# Designing a minibinder against the AbiEi antitoxin

A protein surface rich in loops poses an awkward chemical problem. A binder has to cover exposed nonpolar side chains without stranding nearby polar groups, which give up water on burial and need new hydrogen-bond partners. The target here is AbiEi, a transcriptional regulator and antitoxin from a type IV toxin-antitoxin system. All structures and reported effects on binding come from computation, not experiment.

Target sequence: MTQPITTRVQSKISSLSNGVVFASNSFRFLDANQNSVEKELSKLNADGVIKRFRKGIYYKPQKSSLFGDVLPNPSAIAQAIAKLNDAHIVPDGSMALNMLGLSDQVPMKYIYLNDKLHKSEFVGNTEIVFKRINAKKLTTSNKRVGLVLSAIDYLGKDAFDDKDLVKDFASKLKVSDVKDLDMASRYYPLWVKTRVSEIINEIH

Starting binder, 72 residues: SRISLQTVMQMFSTPEEARASFEKFMKKHRAEAAELKARGDLAGYEAKVKLIKEAKEEYIPLAPAFAAYLAQ

Here is the predicted structure of the unmutated complex.
């Protein structure tokens, strides 16, 4: 006899670290009535075991001795919103540049290119922006490749007249990334594919 | 537990707000520590001293990092 749905939801939630953010549809693997899952999540929220960020988005509470209840990580919220909407996301170029170590500038807002959503969301003072783009630019699961293509597209073709920049991008990639990068760039404009070829030639 | 720059960015718009919040926290807990010591609750006093120390250690590196972030 399988355990009741409430027990399986409780066990999963109990195993999560404090501060973890999740979408309600993360429980699809239980092959359970979604209404039953949502009722249990609502009960756990009422009991203070989890906090509700918005409909379908929850997190395990986390406290700071200095500031009390800590707001969830905006990147984790963005990933949970994407999960709830079955969206593919990649950081926008300014955020991608920082994540690649190619910019020291910390982004003021979290901008995600995606195939489903065009809206903004706030986590405290931090804005999350979803910009809808063509799904053909969102075809790779290779995170390094996705960041690189987003950053190239953001900087524009003239930035790559600086050949030190070509070498800097190449230094963030491995030989094992070449096939993924080449394949993911196939629906991009010719100038992007040209710069990708130059970057690939500098990968060691 | 350690507070990240991200948490400070989410909670405050200016370094002055973050400093005011930290100073308010410290004033409150120092007053409570003094009260606990005065009434002979030494275990409570020591817990407050530890809390104050941990909060100060967490805040000191974040203040200049937050100011630098806002200036960029």
């Amino acid at each position: 006899m399988t355990q009741p749905i409430t027990t399986r939801v409780q066990s999963k939630i109990s195993s999560l670290s404090n501060g973890v953010v999740f979408a309600s549809n993360s429980f699809r693997f239980l092959d359970a009535n979604q209404n039953s899952v949502e009722k249990e999540l609502s009960k756990l929220n009422a009991d203070g075991v989890i906090k509700r960020f918005r409909k379908g988005i929850y997190y395990k509470p986390q406290k700071s001795s200095l500031f009390g209840d800590v707001l969830p990580n905006p990147s984790a919220i963005a990933q949970a919103i994407a999960k709830l909407n079955d969206a593919h996301i990649v950081p926008d170029g300014s955020m991608a540049l920082n994540m690649l170590g190619l910019s020291d500038q910390v982004p003021m807002k979290y901008i995600y290119l995606n195939d489903k959503l065009h809206k903004s969301e706030f986590v405290g003072n931090t804005e999350i922006v979803f910009k809808r783009i063509n799904a053909k630019k969102l075809t790779t699961s290779n995170k390094r490749v996705g960041l690189v293509l987003s950053a190239i597209d953001y900087l524009g073709k003239d930035a790559f007249d600086d050949k030190d920049l070509v070498k800097d991008f190449a230094s963030k990639l491995k030989v094992s990334d070449v096939k993924d990068l080449d394949m993911a760039s196939r629906y991009y404009p010719l100038w992007v594919k040209t710069r990708v070829s130059e970057i690939i030639n500098e990968i060691h | 537990s350690r507070i990240s720059l991200q948490t400070v960015m989410q909670m405050f718009s200016t370094p002055e707000e973050a400093r005011a919040s930290f100073e308010k926290f410290m004033k409150k807990h120092r007053a409570e520590a003094a009260e606990l010591k005065a009434r002979g609750d030494l275990a409570g006093y020591e817990a407050k001293v530890k809390l104050i120390k941990e909060a100060k250690e967490e805040y000191i590196p974040l203040a200049p990092a937050f100011a630098a972030y806002l200036a960029q």

Each mutant is made from, and compared with, the parent sequence, meaning the best design up to that point. Changes always refer to the binder.

## M9E/F22H/Y69M

The M9E/F22H/Y69M mutant is predicted to bind the target worse. Glu9 adds charge to helix 1, while His22 in helix 2 and Met69 in helix 3 replace large aromatics. Neither this mutant nor the starting design docks reliably, so contacts cannot explain the difference.

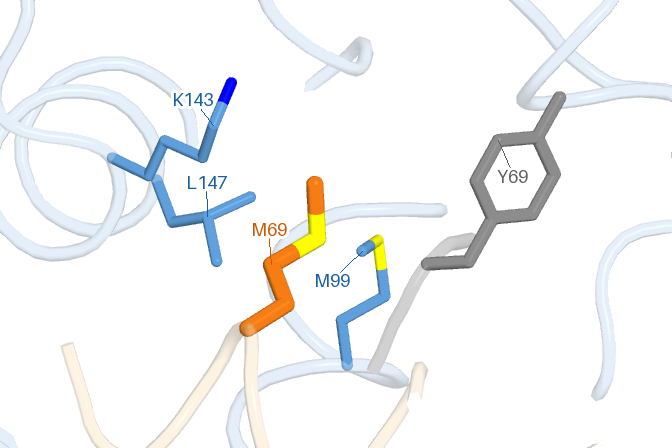
Y69M near target Met99, Lys143 and Leu147, with the old binder overlaid on the new pose (old side chain gray, new orange, target residues blue). In every panel, a dashed line is a polar contact in that particular model; the text counts only contacts that most of the models share.

## V8E/F25Y

For this binder, V8E/F25Y is expected to hinder binding. Helix 1 gains a carboxylate, and the ring at position 25 in helix 2 gains a hydroxyl. The placement remains uncertain, leaving the cause open.

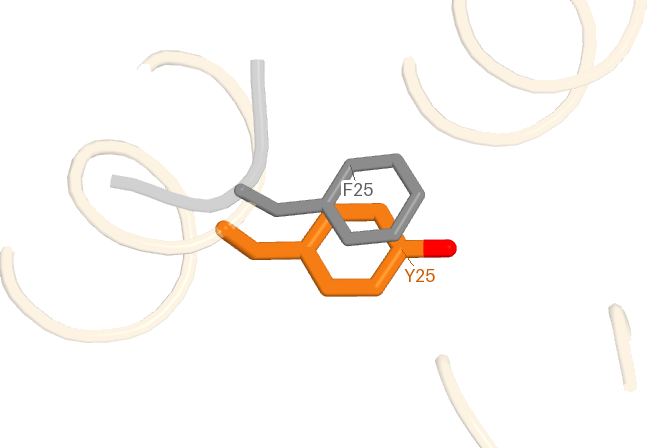
F25Y, with the old binder overlaid on the new pose and no target residue close enough to draw.

## M11R/F25M/Y59L

The binder is altered by M11R/F25M/Y59L, and its modelled grip loosens. Helix 1 gains a positive charge, and helices 2 and 3 each lose a ring. Again there is no dependable complex to interpret, and the starting design remains the parent sequence.

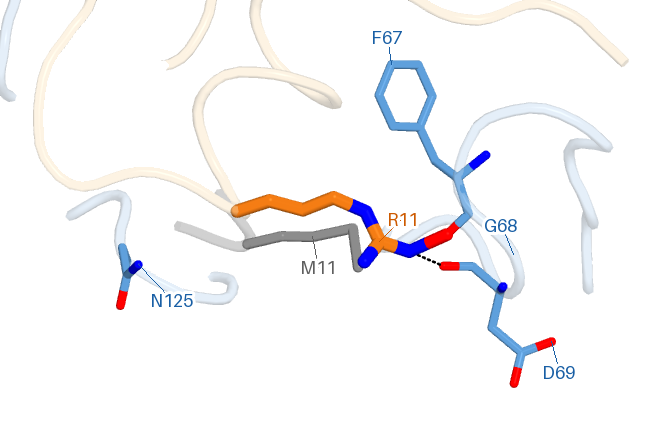
M11R with target Phe67, Gly68, Asp69 and Asn125.

## F25A

With F25A, the predicted hold on the target is much tighter. A well-defined complex appears, in which binder Ala25 just grazes the target loop from Ser65 to Gly68. Removing the ring plausibly makes room for this loop, which the bulky tyrosine and methionine tried earlier would not do. F25A enters the parent sequence.

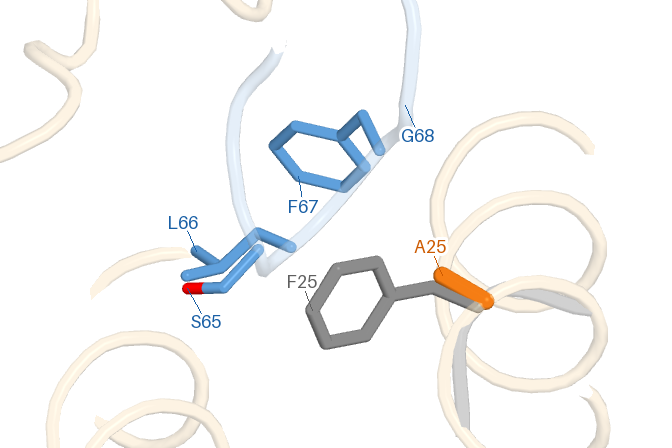
F25A beside target Ser65 to Gly68, with the old binder overlaid on the new pose.

## E58I/L62H/Y69S

E58I/L62H/Y69S is computed to be strongly unfavorable for binding. In the parent sequence, helix 3 rests Glu58 against target Leu66, brushes the same residue with Leu62, and lays Tyr69 on target Met108. The mutant has no reliable placement. Lost nonpolar cover may contribute, but the three changes cannot be separated.

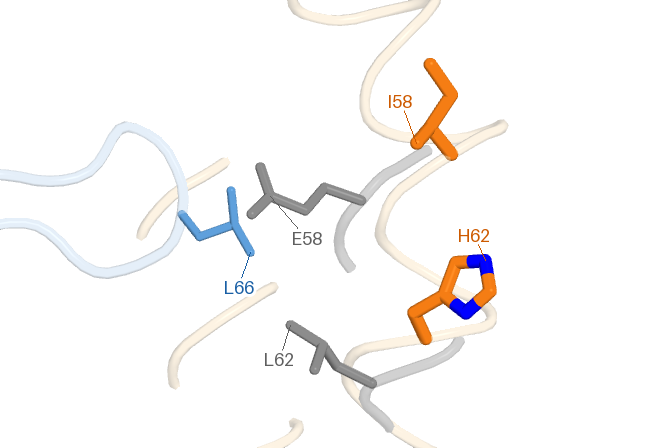
E58I and L62H near target Leu66, overlaid on the earlier pose.

## I3M/Y59F/L62I

The I3M/Y59F/L62I mutant is predicted to bind worse. Ile3, in the binder's opening loop, packs against target Ser64 and Phe67, whereas Met3 only skims target Gln62. Phe59 and Ile62 preserve their predecessors' contacts.

Elsewhere, binder Tyr69 and Gln72 gain contacts with target Val106, but Met9, Met11 and Phe22 lose theirs with target Asn125, Val70 and Phe67, respectively. The thinner packing around Phe67 may outweigh the gains.

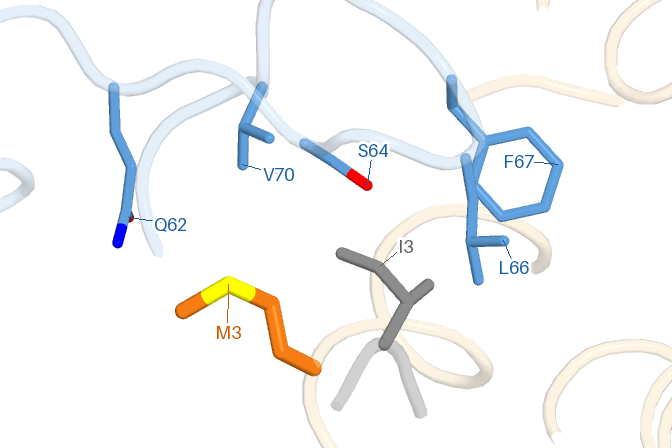
I3M with target Gln62, Ser64, Leu66, Phe67 and Val70.

## I3D/F22Y

For this binder, I3D/F22Y greatly hinders predicted binding. Ile3 and Phe22 both touch target Phe67 in the parent sequence, and Phe22 also covers target Leu66. A carboxylate and a hydroxyl are costly to bury against such side chains, so either could explain why the mutant no longer docks convincingly.

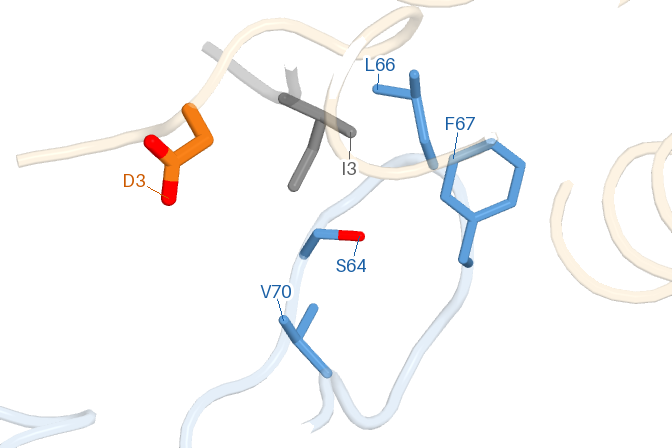
I3D near target Ser64, Leu66, Phe67 and Val70, overlaid on the earlier pose.

## V8L/F22Y/L62D

V8L/F22Y/L62D sharply loosens the modelled grip. It enlarges Val8, which packs against target Phe67, repeats the hydroxyl at position 22, and puts a charge where Leu62 brushes target Leu66. The placement becomes uncertain, possibly through crowding or added polarity around these two target residues.

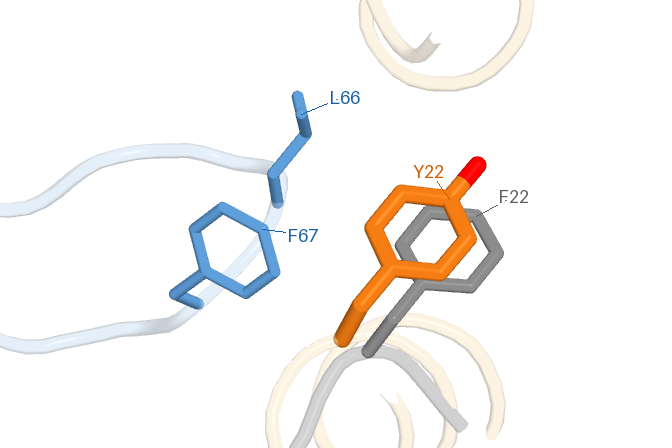
F22Y near target Leu66 and Phe67, overlaid on the earlier pose.

## Q6H/F12H/E58R

After Q6H/F12H/E58R, the computed hold is far looser. In the parent sequence, Gln6 hydrogen-bonds to target Tyr110, Phe12 packs against target Phe67 while its backbone bonds to Asn125, and Glu58 lies on target Leu66. All three contact sites change at once, and without a trustworthy complex none can be singled out.

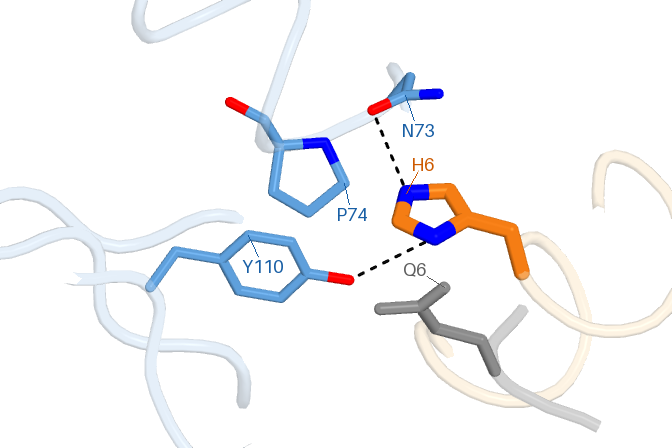
Q6H with target Asn73, Pro74 and Tyr110.

## F22L

F22L is predicted to be strongly unfavorable for binding. This change alone removes the ring that meets target Leu66 and Phe67, and the defined docking is lost. Leucine is also nonpolar, so hydrophobicity appears insufficient. Together with the histidine and tyrosine mutants, this suggests a need for a flat ring without polar atoms.

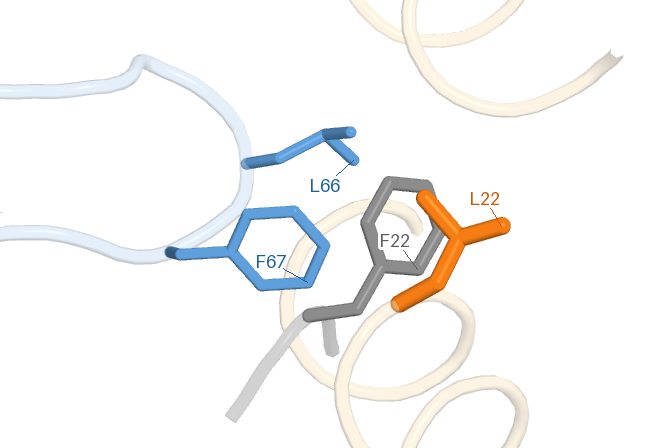
F22L with target Leu66 and Phe67.

## S1Y/A18M

The S1Y/A18M mutant is expected to bind much better. Ser1 has no steady partner, whereas Tyr1 lies against target Gln62, Ser64 and Val70. In helix 2, Met18 packs against target Phe67, which Ala18 only grazes. Both larger side chains plausibly bury more surface, though their shares are unknown.

Binder Gln10 also gains a backbone hydrogen bond to target Asn125, while Ile3 leaves target Ser64 and Val8 leaves Phe67. Both changes join the parent sequence.

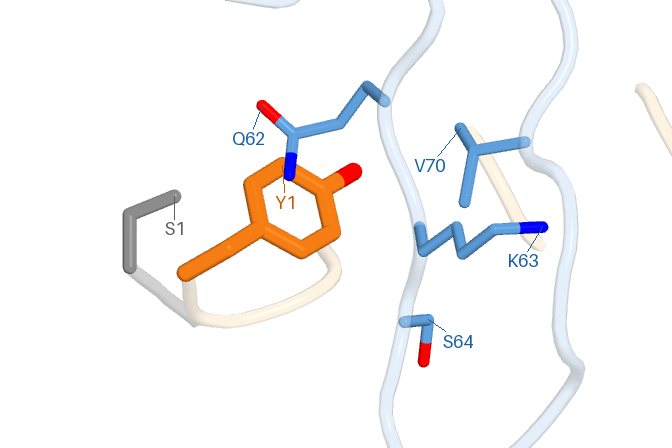
S1Y with target Gln62, Lys63, Ser64 and Val70.

## I3T/Q10V/S13G

For this binder, I3T/Q10V/S13G severely hinders modelled binding. In the parent sequence, Ile3 touches target Phe67 and Ser13 hydrogen-bonds to target Asn125. Gln10 packs against target Leu71, Pro74 and Val123, bonding to the Pro72 backbone and, through its own backbone, to Asn125. The mutant removes two hydrogen-bonding side chains and has no settled placement.

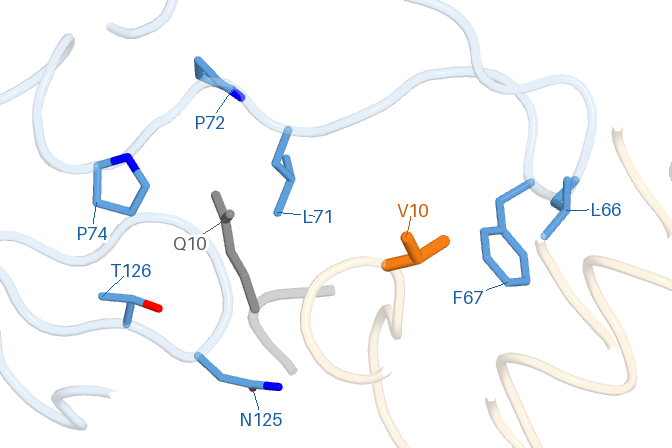
Q10V near target Leu66, Phe67, Leu71, Pro72, Pro74, Asn125 and Thr126, overlaid on the earlier pose.

## I3T/Q6T/Q10V

The binder is altered by I3T/Q6T/Q10V, and its predicted grip is greatly loosened. Ser13 stays, but Gln6, which now packs against target Val106, is shortened. Docking is again unreliable. Threonine may lack the reach, or two new β-branched residues may strain helix 1.

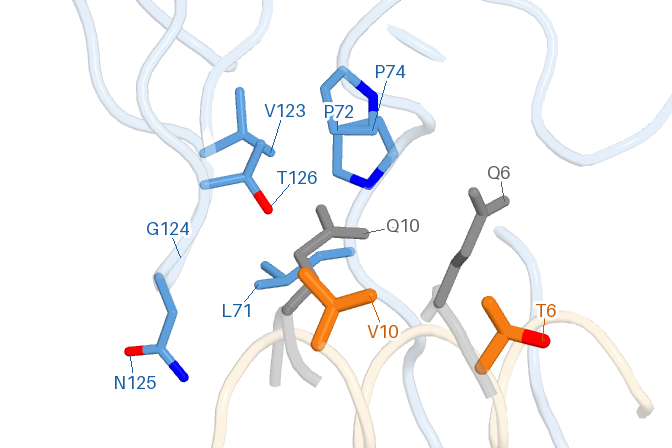
Q10V and Q6T near target Leu71, Pro72, Pro74 and Val123 to Thr126, overlaid on the earlier pose.

## S13G

With S13G alone, the computed hold is much looser. Glycine, in the loop after helix 1, loses serine's hydrogen bond to target Asn125 and only skims that residue. Binder Met9 also loses its backbone bond to Asn125, while Tyr1 and Tyr59 leave target Val70 and Leu66, respectively. The hydroxyl seems to steady this parent sequence's interface, so its loss could account for the I3T/Q10V/S13G result.

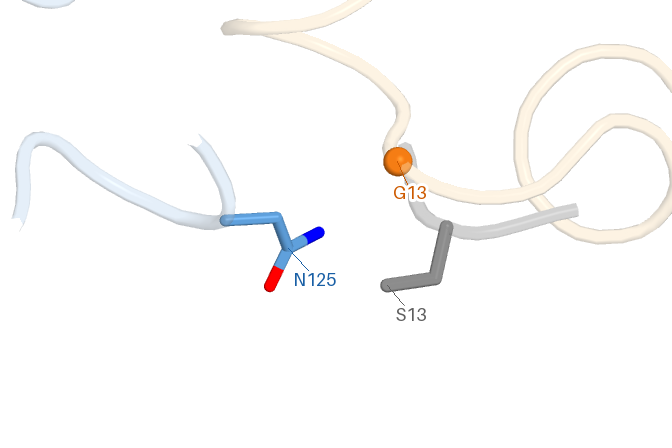
S13G beside target Asn125, with the old binder overlaid on the new pose.

## I3T/Q10V/L51V

I3T/Q10V/L51V is predicted to be favorable for binding. Thr3 keeps the contact with target Phe67 and adds a hydrogen bond to Ser64, suiting a spot that is part polar and part nonpolar. Val10 gives up the bond to target Pro72 but retains the packing on Leu71, Pro74 and Val123 and the backbone bonds to Asn125. In helix 3, Val51 only grazes target Ser65, which Leu51 packs against.

Binder Gln6 now hydrogen-bonds to target Asn73, and Tyr1 trades target Val70 for Lys63. Binder Met9 and Phe12 lose backbone bonds to Asn125. All three changes enter the parent sequence. Since I3T/Q10V also appears in two poorer mutants, its effect evidently depends on the accompanying change.

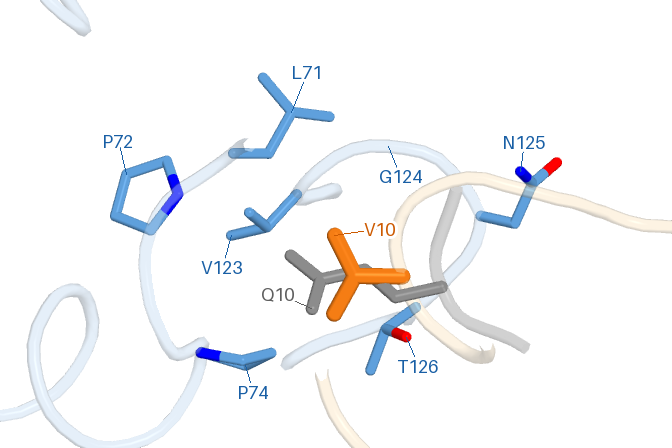
Q10V with target Leu71, Pro72, Pro74 and Val123 to Thr126.

## Q6T/S13G

The Q6T/S13G mutant is predicted to bind far worse, and its placement is uncertain. In the parent sequence, Gln6 bonds to target Asn73 and packs against Pro74, while Ser13 now only brushes target Asn125. Losing glutamine's long, amide-tipped side chain is the likelier cause, though Q6T is not tested alone.

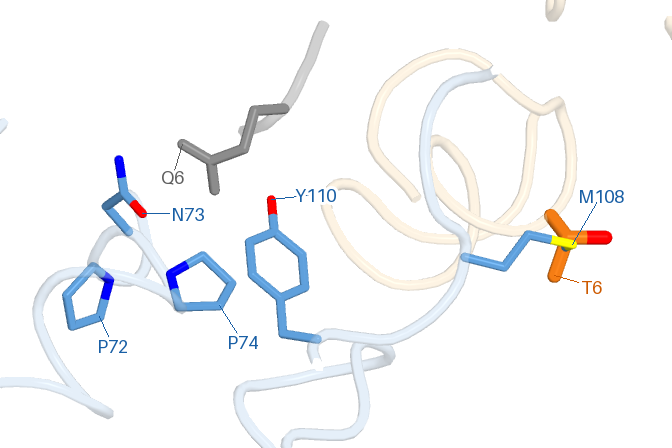
Q6T near target Pro72, Asn73, Pro74, Met108 and Tyr110, overlaid on the earlier pose.

## S13G/P15V/R30K

For this binder, S13G/P15V/R30K is roughly binding-neutral in the model, and the parent sequence stays. Positions 15 and 30 in helix 2 have no steady target contact before or after. Gly13 grazes target Asn125 just as Ser13 does. With no hydrogen bond left to lose, serine may matter less here, although the other changes could be compensating.

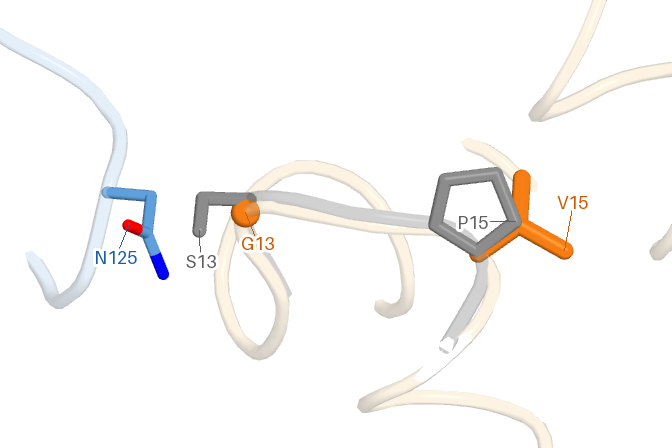
S13G and P15V with target Asn125.

## What the predictions favor

The best design carries S1Y/I3T/Q10V/A18M/F25A/L51V. Its interface is modelled with confidence, and its predicted binding is far better than that of the starting design.

Final binder: YRTSLQTVMVMFSTPEEMRASFEKAMKKHRAEAAELKARGDLAGYEAKVKVIKEAKEEYIPLAPAFAAYLAQ

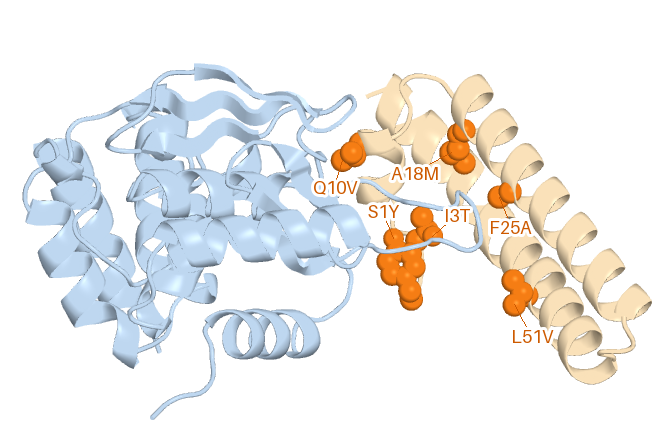
The final complex, with the target pale blue, the binder pale orange and side chains that differ from the start as orange spheres.

The predictions favor a largely nonpolar cradle for target Leu66 and Phe67, formed by binder Val8, Phe12, Met18, Phe22, Tyr59 and Leu62, with Glu58 alongside. The clearest preferences are phenylalanine at position 22 and a small side chain at 25. At the N-terminus, the large ring of Tyr1 and the small hydroxyl-bearing Thr3 suit the polar stretch from target Gln62 to Ser64.

Helix 1 supplies the long amide of Gln6 for target Asn73, nonpolar Val10 and Met11 around target Leu71, and backbone hydrogen bonds to Asn125. Binder Tyr69 covers target Val106 and Met108.

The models argue against bulk at position 25, added charge near target Leu66 and Phe67, shortening Gln6, and removing Ser13 while it bonds to target Asn125. Apart from the single changes at positions 13, 22 and 25, these preferences are inferred from contacts and combined mutants.